# Reading a nanobody interface on a Nostoc helix-turn-helix regulator

The starting design is a 126-residue nanobody (VHH) with no dependable placement on its target, a helix-turn-helix transcriptional regulator from Nostoc, or possibly one domain of it. All structures and outcomes here reflect how a model sees the interface, and none comes from an experiment.

Target sequence: MHKHYHFARAFKVTHGLSPYQYVLRCRLELAQQLLQNQKRSLVQVAVEAGFGNQNHMTSVFQRMLNTTPKRSQQEMSNILDHT

Starting nanobody: QVQLQESGGGLVMTGGSLRLSCAVSGRTIDYFTMAWFRQAPGKEREFVSGMRIILEITYSADSVKDRFTISRDKTKNTVYLQMNSLKPEDTAVYYCAALRVGSGDDISEPSDYNYWGQGTQVTVSS

Here is the predicted structure of the unmutated complex.
């Protein structure tokens, strides 16, 4: 059964971004999701998220999120275990 | 701990504008999809607008998409809802909500959201 009511639209806020910058943002979101798993190394996250290497991932985090992957991973561990 | 606090509600005439704010403490908004919901008396809480913060993708209910705009200010760790051309049917308590990235794709489902504010009243008079 299909539900088609009041569906939200994507892409309204992405004007002015190049396709490359948009892809980088998608990689950032995936990296944040992967960082929730405390057993993955930062190198593994960088490869799996499509940055290729940890240095590139870190530079994109600093530029776009004003943080680092390590800091983000530490903060995620502090909020995931609460009931 | 993550806390959300709405502000900016009030009484406004039909056709007027308001800007709601949702200040987030405890974590950067980059960890979340942020959204606004509203609830009028006797009705269920309904989705108004949301934003996947990292992607800067926004979503809006059809009834408000030409009048309401969600935005954010990372330096203040705050999300806004600019409400223009207000109508009496926009009268409701407006809630800010946060959903951790990776928790699902249905931005419009209230039960998916991890954190909620206490709400701010918006009243639009004729």
């Amino acid at each position: 059964m299909h539900k088609h009511y009041h569906f939200a639209r994507a892409f309204k806020v992405t004007h002015g971004l190049s396709p490359y910058q948009y892809v980088l943002r998608c990689r950032l979101e995936l990296a944040q999701q992967l960082l929730q798993n405390q057993k993955r190394s930062l190198v593994q996250v960088a490869v799996e998220a499509g940055f290729g290497n940890q240095n590139h991932m870190t530079s994109v985090f600093q530029r776009m999120l004003n943080t680092t992957p390590k800091r983000s991973q530490q903060e995620m561990s502090n909020i995931l275990d609460h009931t | 701990q993550v806390q959300l606090q709405e502000s900016g509600g009030g009484l406004v005439m039909t056709g007027g504008s308001l800007r709601l704010s949702c200040a987030v403490s405890g974590r950067t908004i980059d960890y979340f999809t942020m959204a606004w919901f509203r609830q009028a008396p006797g009705k269920e809480r309904e989705f108004v607008s949301g934003m996947r913060i990292i992607l800067e993708i926004t979503y809006s209910a059809d009834s408000v998409k030409d009048r309401f705009t969600i935005s954010r200010d990372k330096t203040k760790n705050t999300v806004y809802l600019q409400m223009n051309s207000l109508k009496p049917e926009d009268t409701a308590v407006y809630y800010c909500a946060a959903l951790r990235v990776g928790s699902g794709d249905d931005i419009s489902e209230p039960s998916d959201y991890n954190y909620w504010g206490q709400g701010t009243q918006v009243t639009v008079s004729s």

Numbering runs sequentially along each chain and follows no antibody scheme. Substitutions are always in the binder, and each variant is built on and compared with the incumbent, the best design up to that point.

## CDR1, CDR2 and the start of CDR3

The first substitution is R27Y in CDR1, where Arg27 has no assignable partners because the pose is uncertain. The variant is a better predicted binder and becomes the incumbent. Tyr27 lies against the target's Glu75, Asn78 and Ile79, and its broad ring probably suits this partly nonpolar helical surface.

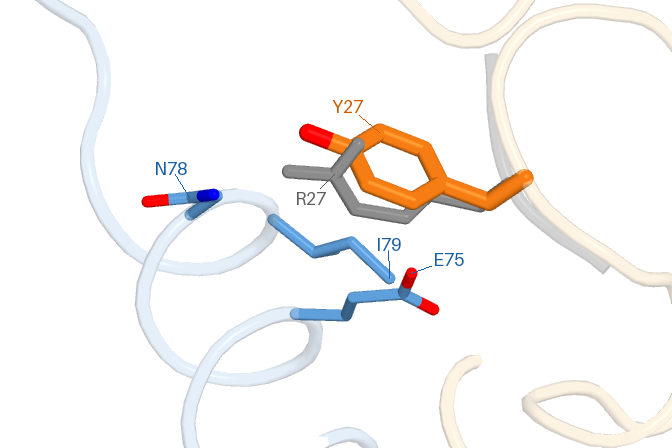
R27Y beside target Glu75, Asn78 and Ile79, with the old side chain gray, the new one orange and the target's residues blue. Here and below, any dashes link polar atoms that lie close in one sampled model; the text goes by what most predictions agree on, which may be fewer bonds.

Next, L55I in CDR2 is paired with R100L in CDR3. Leu55 sits on target Arg25, Cys26 and Glu29, and Arg100 on target Ile79 and Leu80. The result is a far better predicted binder, and both substitutions carry forward. Each new residue keeps its predecessor's partners, while binder Asp62 reaches target Arg9 and Tyr27 leaves target Asn78. Leucine seems a more natural match than charged arginine for an aliphatic patch, though this variant cannot divide the credit.

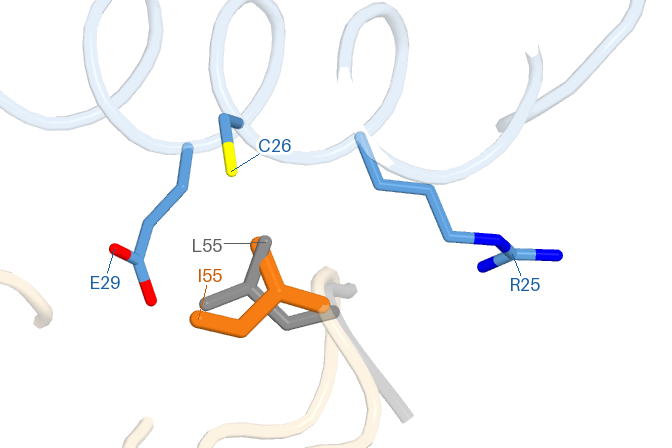
L55I with target Arg25, Cys26 and Glu29.

Y31K comes with E56F. In CDR1, Tyr31 spans the target's Gln32, Ser72, Glu75, Met76 and Ile79 and hydrogen bonds to Glu75, while Glu56 in CDR2 forms a salt bridge with target Arg25. This is a much poorer predicted binder, with no reliable pose. A thin, flexible lysine probably cannot cover the surface the ring did, but Phe56 may also contribute.

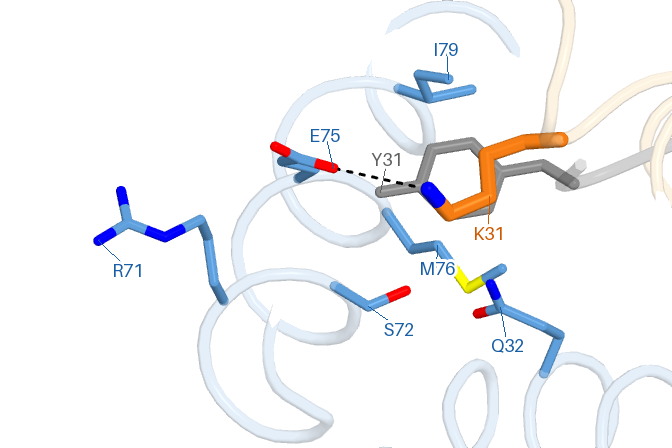
Y31K with target Gln32, Arg71, Ser72, Glu75, Met76 and Ile79.

Another variant combines I54L, E56Y and D106A. Ile54 in CDR2 contacts target Arg25, Leu28, Glu29 and Gln32, with a backbone hydrogen bond to Arg25. Glu56 holds its salt bridge, and Asp106 in CDR3 grazes target Phe7. Together they give a poorer predicted binder. Leu54 keeps the backbone bond but trades packing on target Arg25 and Leu28 for Leu65. Tyr56 lies against target His15, Leu17 and Arg25, hydrogen bonding to the arginine, and Ala106 has no stable partner. The altered fit at 54 may cost more than the tyrosine adds.

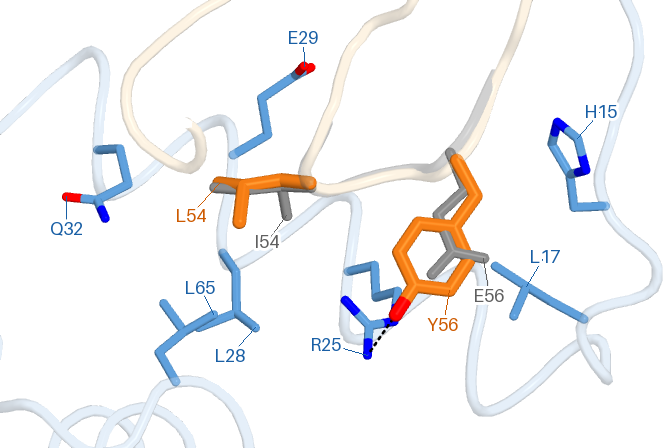
I54L and E56Y among target His15, Leu17, Arg25, Leu28, Glu29, Gln32 and Leu65.

E56Q and L100Q put glutamine in place of both the salt bridge to target Arg25 and the leucine on target Ile79 and Leu80. The variant is a far poorer predicted binder and cannot be placed with confidence. A polar amide facing those aliphatic residues is a likely cause, although the two substitutions are not separated.

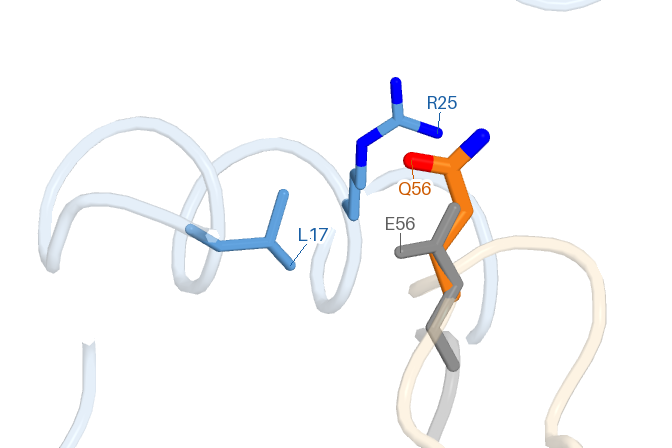
E56Q near target Leu17 and Arg25.

Then come D30N, E56L and I57V. Asp30 in CDR1 touches target Leu65, Glu56 pairs with target Arg25, and Ile57 in CDR2 contacts target Lys12, Thr14 and Tyr22. A better predicted binder results, and it takes over as incumbent. Asn30 stays on Leu65, Leu56 rests against Arg25, and Val57 keeps only Tyr22. The salt bridge is therefore dispensable in this combination, perhaps because leucine can use the arginine's hydrocarbon stem. Removing a charge beside Leu65 may help too.

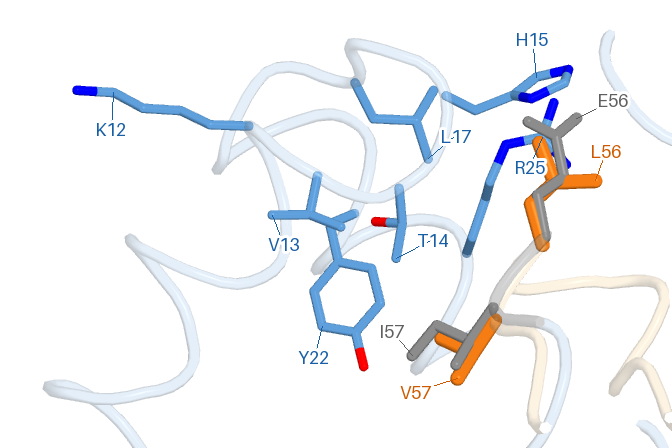
E56L and I57V with target Lys12, Val13, Thr14, His15, Leu17, Tyr22 and Arg25.

## Along CDR3

On its own, L100F enlarges the side chain resting on target Ile79 and Leu80. It is about as good a predicted binder as the incumbent, which stays. Phe100 also reaches target Met76, but the binder's Val2 loses target Ile79 and its Tyr115 loses target Thr83. The patch appears to accept a larger hydrophobe, with the added contact offset nearby.

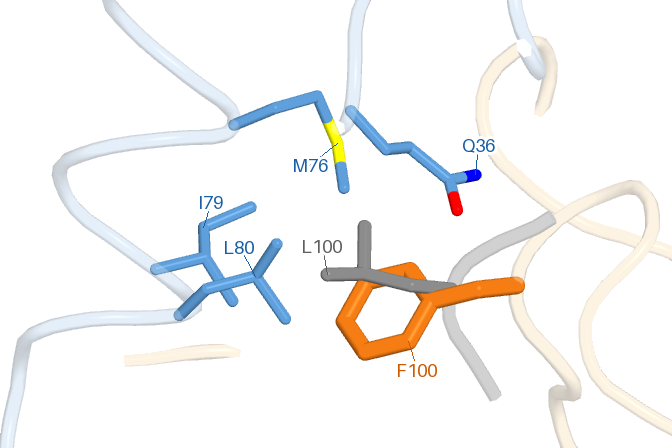
L100F with target Gln36, Met76, Ile79 and Leu80.

L100N changes the same leucine on target Ile79 and Leu80 to a polar residue of similar size. This makes a much poorer predicted binder. Asn100 only brushes the target's Gln36, Ile79 and Leu80, and Tyr115 again comes off target Thr83. Since phenylalanine is tolerated, the position seems to need nonpolar surface more than one exact shape.

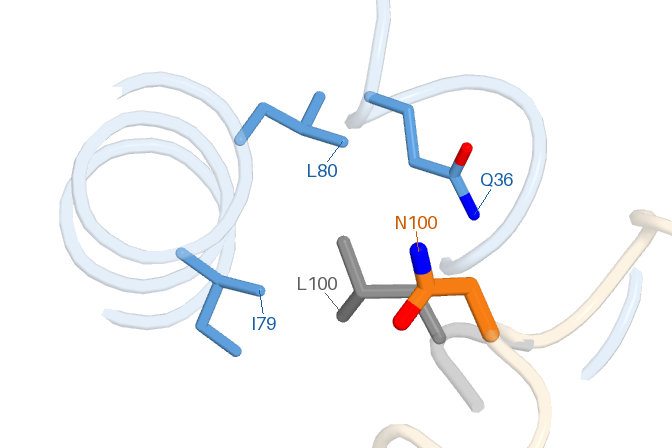
L100N with target Gln36, Ile79 and Leu80.

S103A removes the hydroxyl from a serine that just skims target Gln36. The variant is neither a better nor a poorer predicted binder to any clear degree, so Ser103 remains. Ala103 makes no lasting contact, suggesting that the position contributes little. Elsewhere, binder Thr58 and Ser60 form backbone hydrogen bonds with the backbones of target Val13 and Phe11, respectively. Binder Tyr59 meets target Lys12, and Asn30 leaves target Leu65, all without net benefit.

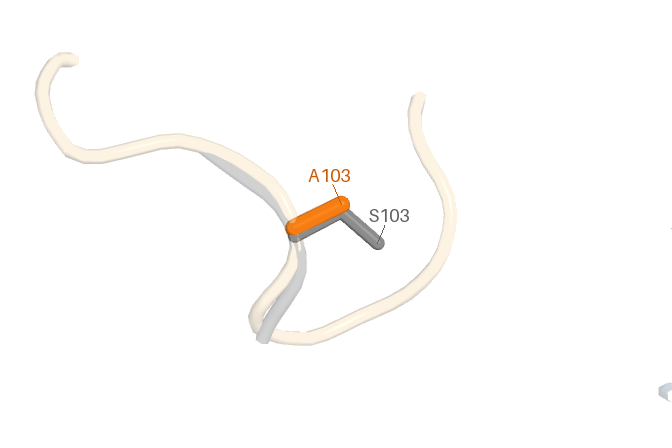
S103A, with the old binder laid onto the new pose and no target residue close enough to draw.

One residue along, G104S adds a side chain to a glycine with no regular target partner. It is a comparable predicted binder and is not kept. Ser104 also stays clear of the target, which probably explains the indifference, and Val57 slips off target Tyr22 at no evident cost.

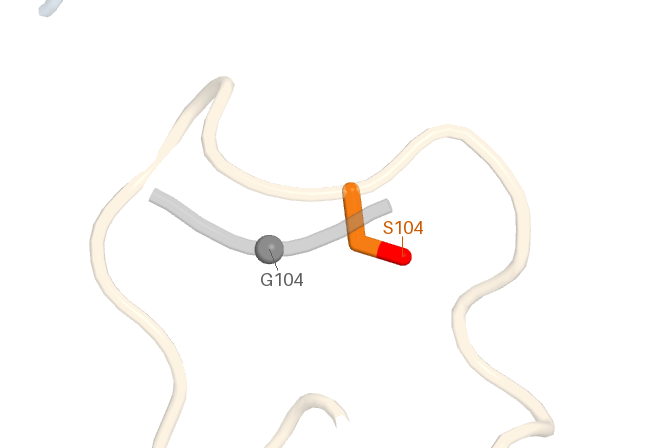
G104S, with no target residue near enough to be shown.

## CDR1 and CDR3 together

Y31N, F32I and G102P arrive as a set. Tyr31 has its broad footprint from target Gln32 to Glu75 and Ile79, the binder's Phe32 lightly touches target Ile79, and Gly102 grazes target Gln33. The outcome is a far poorer predicted binder in a shifted pose. Asn31 touches only target Gln32 and Ser72, hydrogen bonding to the serine. Ile32 has no steady partner, and Pro102 meets target Glu29.

Asn30 also loses target Leu65. Val57 moves from target Tyr22 to Lys12, and Thr58 pairs with the backbone of target Val13. Binder Arg72 moves away from the like charge of target Arg25, while binder Arg52 approaches that of target Lys12. The shrunken footprint at 31 is a plausible cause, though proline may also reshape CDR3.

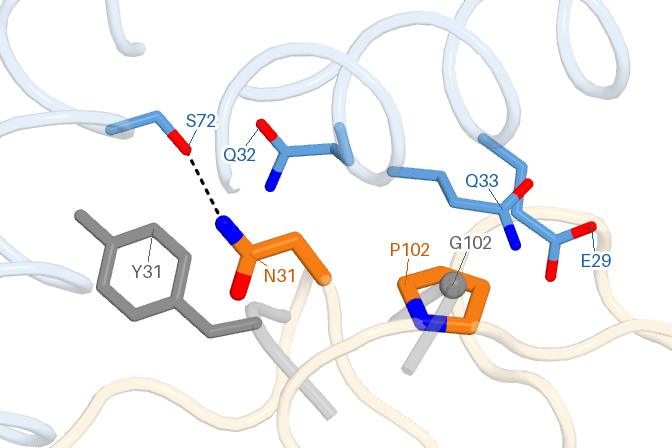
Y31N and G102P with target Glu29, Gln32, Gln33 and Ser72, the old binder laid onto the new pose.

In the variant with N30I, L100E and Y115Q, the outgoing residues are Asn30 on target Leu65, Leu100 on target Ile79 and Leu80, and CDR3's Tyr115 on target Ile79 and Thr83. It is a much poorer predicted binder. Ile30 adds target Thr67, Glu100 keeps the leucine's partners, and Gln115 only skims Thr83. Binder Phe32 and Val57 gain target Ile79 and Lys12, respectively, while Val101 loses target Glu29. Contact alone says little here: a carboxylate against aliphatic side chains probably sheds water without compensation, and the ring at 115 is gone as well.

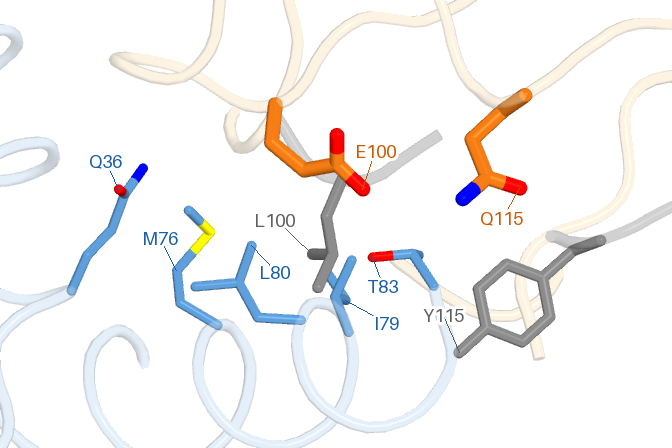
L100E and Y115Q with target Gln36, Met76, Ile79, Leu80 and Thr83.

N114Q lengthens a CDR3 side chain that has no consistent target contact. As a predicted binder it is level with the incumbent, which is retained. Gln114 likewise stays out of the interface. Val57 swaps target Tyr22 for Lys12, Thr58 bonds to the backbone of target Val13, and Arg52 nears target Lys12. The same changes accompany the much poorer Y31N combination, so they probably do not account for that result.

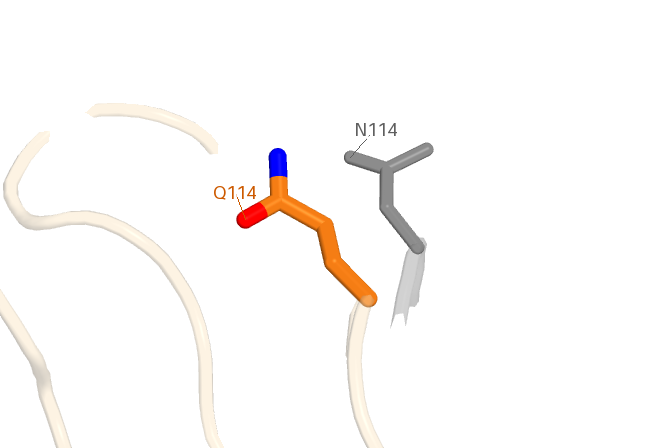
N114Q, with no target residue within drawing range.

## CDR2 and the neighboring loops

I55K alone replaces the isoleucine lying on target Arg25, Cys26 and Glu29. The variant is a far poorer predicted binder and has no trustworthy pose. Although Glu29 might look like a partner for lysine, the new charge would also sit near Arg25, and the compact nonpolar cover over Cys26 would probably be lost.

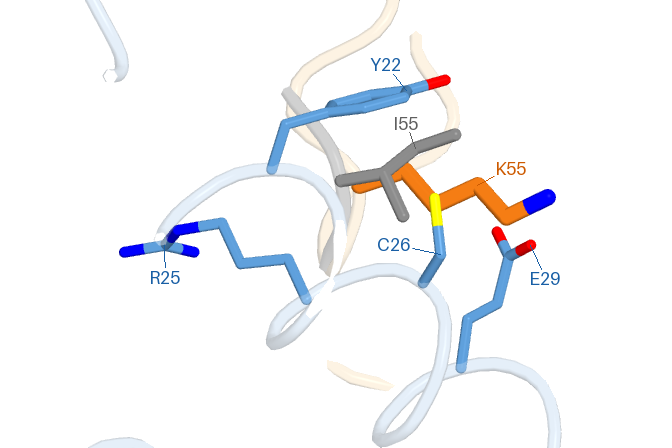
I55K with target Tyr22, Arg25, Cys26 and Glu29, the variant laid onto the earlier design's pose.

I54R, I55L and V101L all involve the target helix carrying Glu29. Ile54 contacts target Arg25, Leu28, Glu29 and Gln32, and Ile55 covers target Arg25, Cys26 and Glu29. Val101 in CDR3 lies on target Glu29 and Gln32, with a backbone hydrogen bond to target Gln36. This too is a much poorer predicted binder, without a settled placement. Leu55 was compatible with a defined pose earlier, so suspicion falls more on Arg54 bringing positive charge toward Arg25, or on crowding by Leu101.

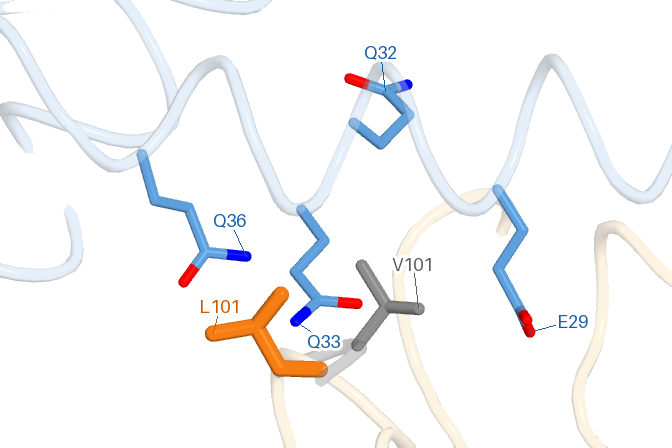
V101L with target Glu29, Gln32, Gln33 and Gln36, the variant laid onto the earlier design's pose.

The combination N30M, Y31Q and I54W alters Asn30 on target Leu65, Tyr31 with its hydrogen bond to target Glu75, and Ile54 on the target's Arg25 to Gln32 stretch. A far poorer predicted binder emerges, and no pose is convincing. Glutamine lacks the flat ring and tryptophan may overfill the isoleucine's space, but neither effect is isolated.

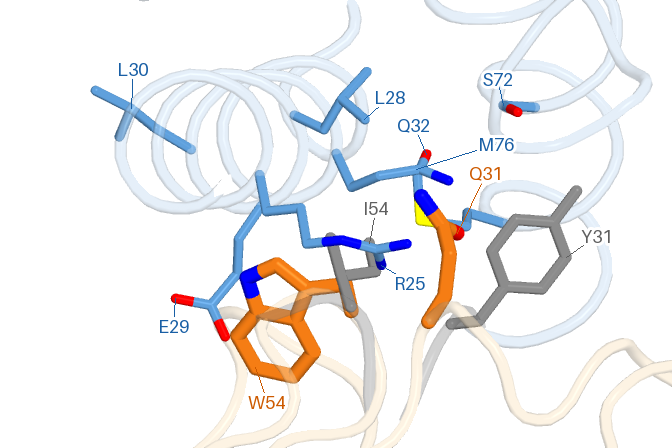
Y31Q and I54W with target Arg25, Leu28, Glu29, Leu30, Gln32, Ser72 and Met76, the variant laid onto the earlier design's pose.

N30Q and V101P change the asparagine on target Leu65 and the valine that contacts target Glu29, Gln32 and Gln36. The pair makes a much poorer predicted binder. Gln30 stays on Leu65 and adds a hydrogen bond to its backbone. Pro101 keeps the backbone bond to Gln36 and lies against target Gln32, Gln33 and Met76. The unchanged Tyr31, however, loses target Ser72 and Glu75, hydrogen bond included, which suggests that the new local contacts come at its expense.

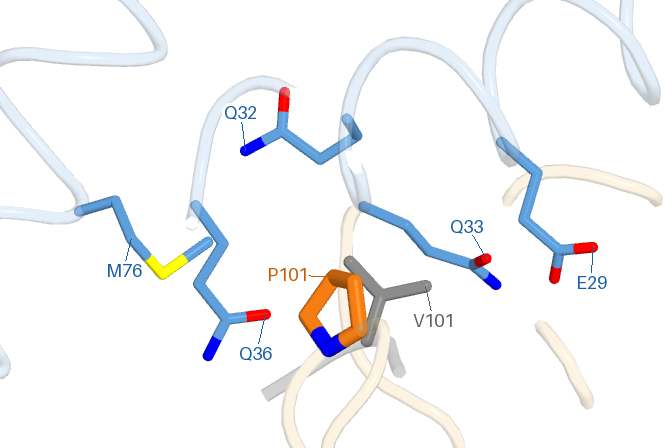
V101P with target Glu29, Gln32, Gln33, Gln36 and Met76.

I55W puts a large aromatic in place of the isoleucine on target Arg25, Cys26 and Glu29. It is a far poorer predicted binder whose position on the target is unresolved. Hydrophobicity alone seems insufficient here. Leucine and isoleucine both fit, whereas an indole is probably too bulky.

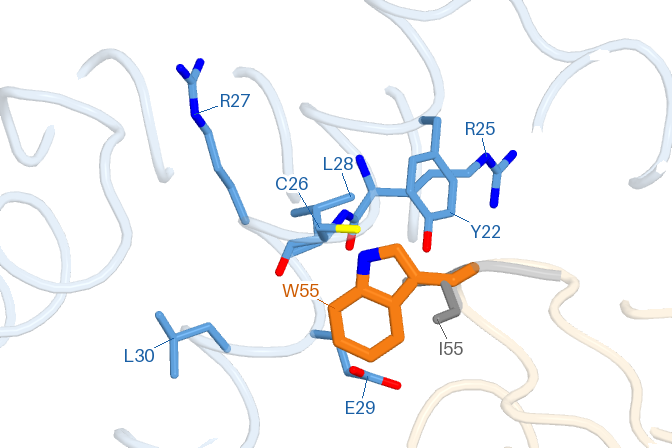
I55W with target Tyr22, Arg25, Cys26, Arg27, Leu28, Glu29 and Leu30, the variant laid onto the earlier design's pose.

Y27R restores the original arginine where Tyr27 rests on target Glu75 and Ile79. The reversal is a poorer predicted binder, so tyrosine stays. Arg27 keeps both partners and adds a hydrogen bond to the backbone of Glu75. Val57 gains target Lys12, but binder Val2 loses target Ile79. Tyrosine is thus preferred in both backgrounds, probably because a ring suits the surface around Ile79 better than a flexible, charged chain.

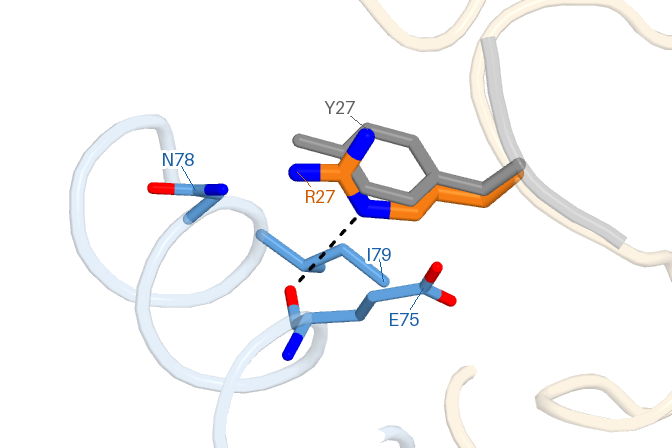
Y27R with target Glu75, Asn78 and Ile79.

## The whole interface

The best design overall carries R27Y, D30N, L55I, E56L, I57V and R100L. It is a far better predicted binder than the start, and its interface is modelled with confidence.

Final nanobody: QVQLQESGGGLVMTGGSLRLSCAVSGYTINYFTMAWFRQAPGKEREFVSGMRIIILVTYSADSVKDRFTISRDKTKNTVYLQMNSLKPEDTAVYYCAALLVGSGDDISEPSDYNYWGQGTQVTVSS

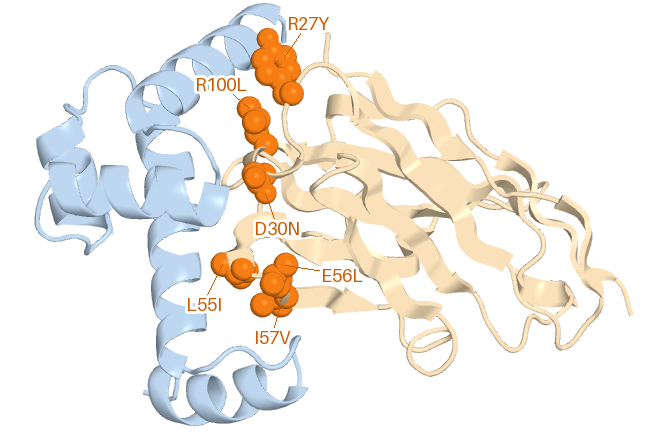
The final complex, with the target pale blue, the binder pale orange and side chains that differ from the start as orange spheres.

The predictions favor nonpolar and aromatic cover over two helical patches. Around target Glu75, Ile79 and Leu80, they prefer leucine or phenylalanine at binder position 100 and tyrosine at 27, with Val2 and Tyr115 alongside. Tyr31 links this patch to target Gln32. Every variant replacing it is a much poorer predicted binder, though it is never changed alone.

From target Arg25 to Gln36, the predictions favor modestly sized aliphatic residues: Ile54, Ile55, Leu56 and Val101. The evidence is most direct at 55, since the others change only in combinations. Binder Arg52 adds a salt bridge to target Glu29, and binder Arg72 sits near the like charge of target Arg25, but neither is tested.

The substitutions to avoid, as modelled, are polar or charged residues at 100, lysine or tryptophan at 55, and probably anything that displaces Tyr31. Small changes at 103, 104 and 114 make little difference, and extra hydrogen bonds bring no predicted gain when the central packing suffers.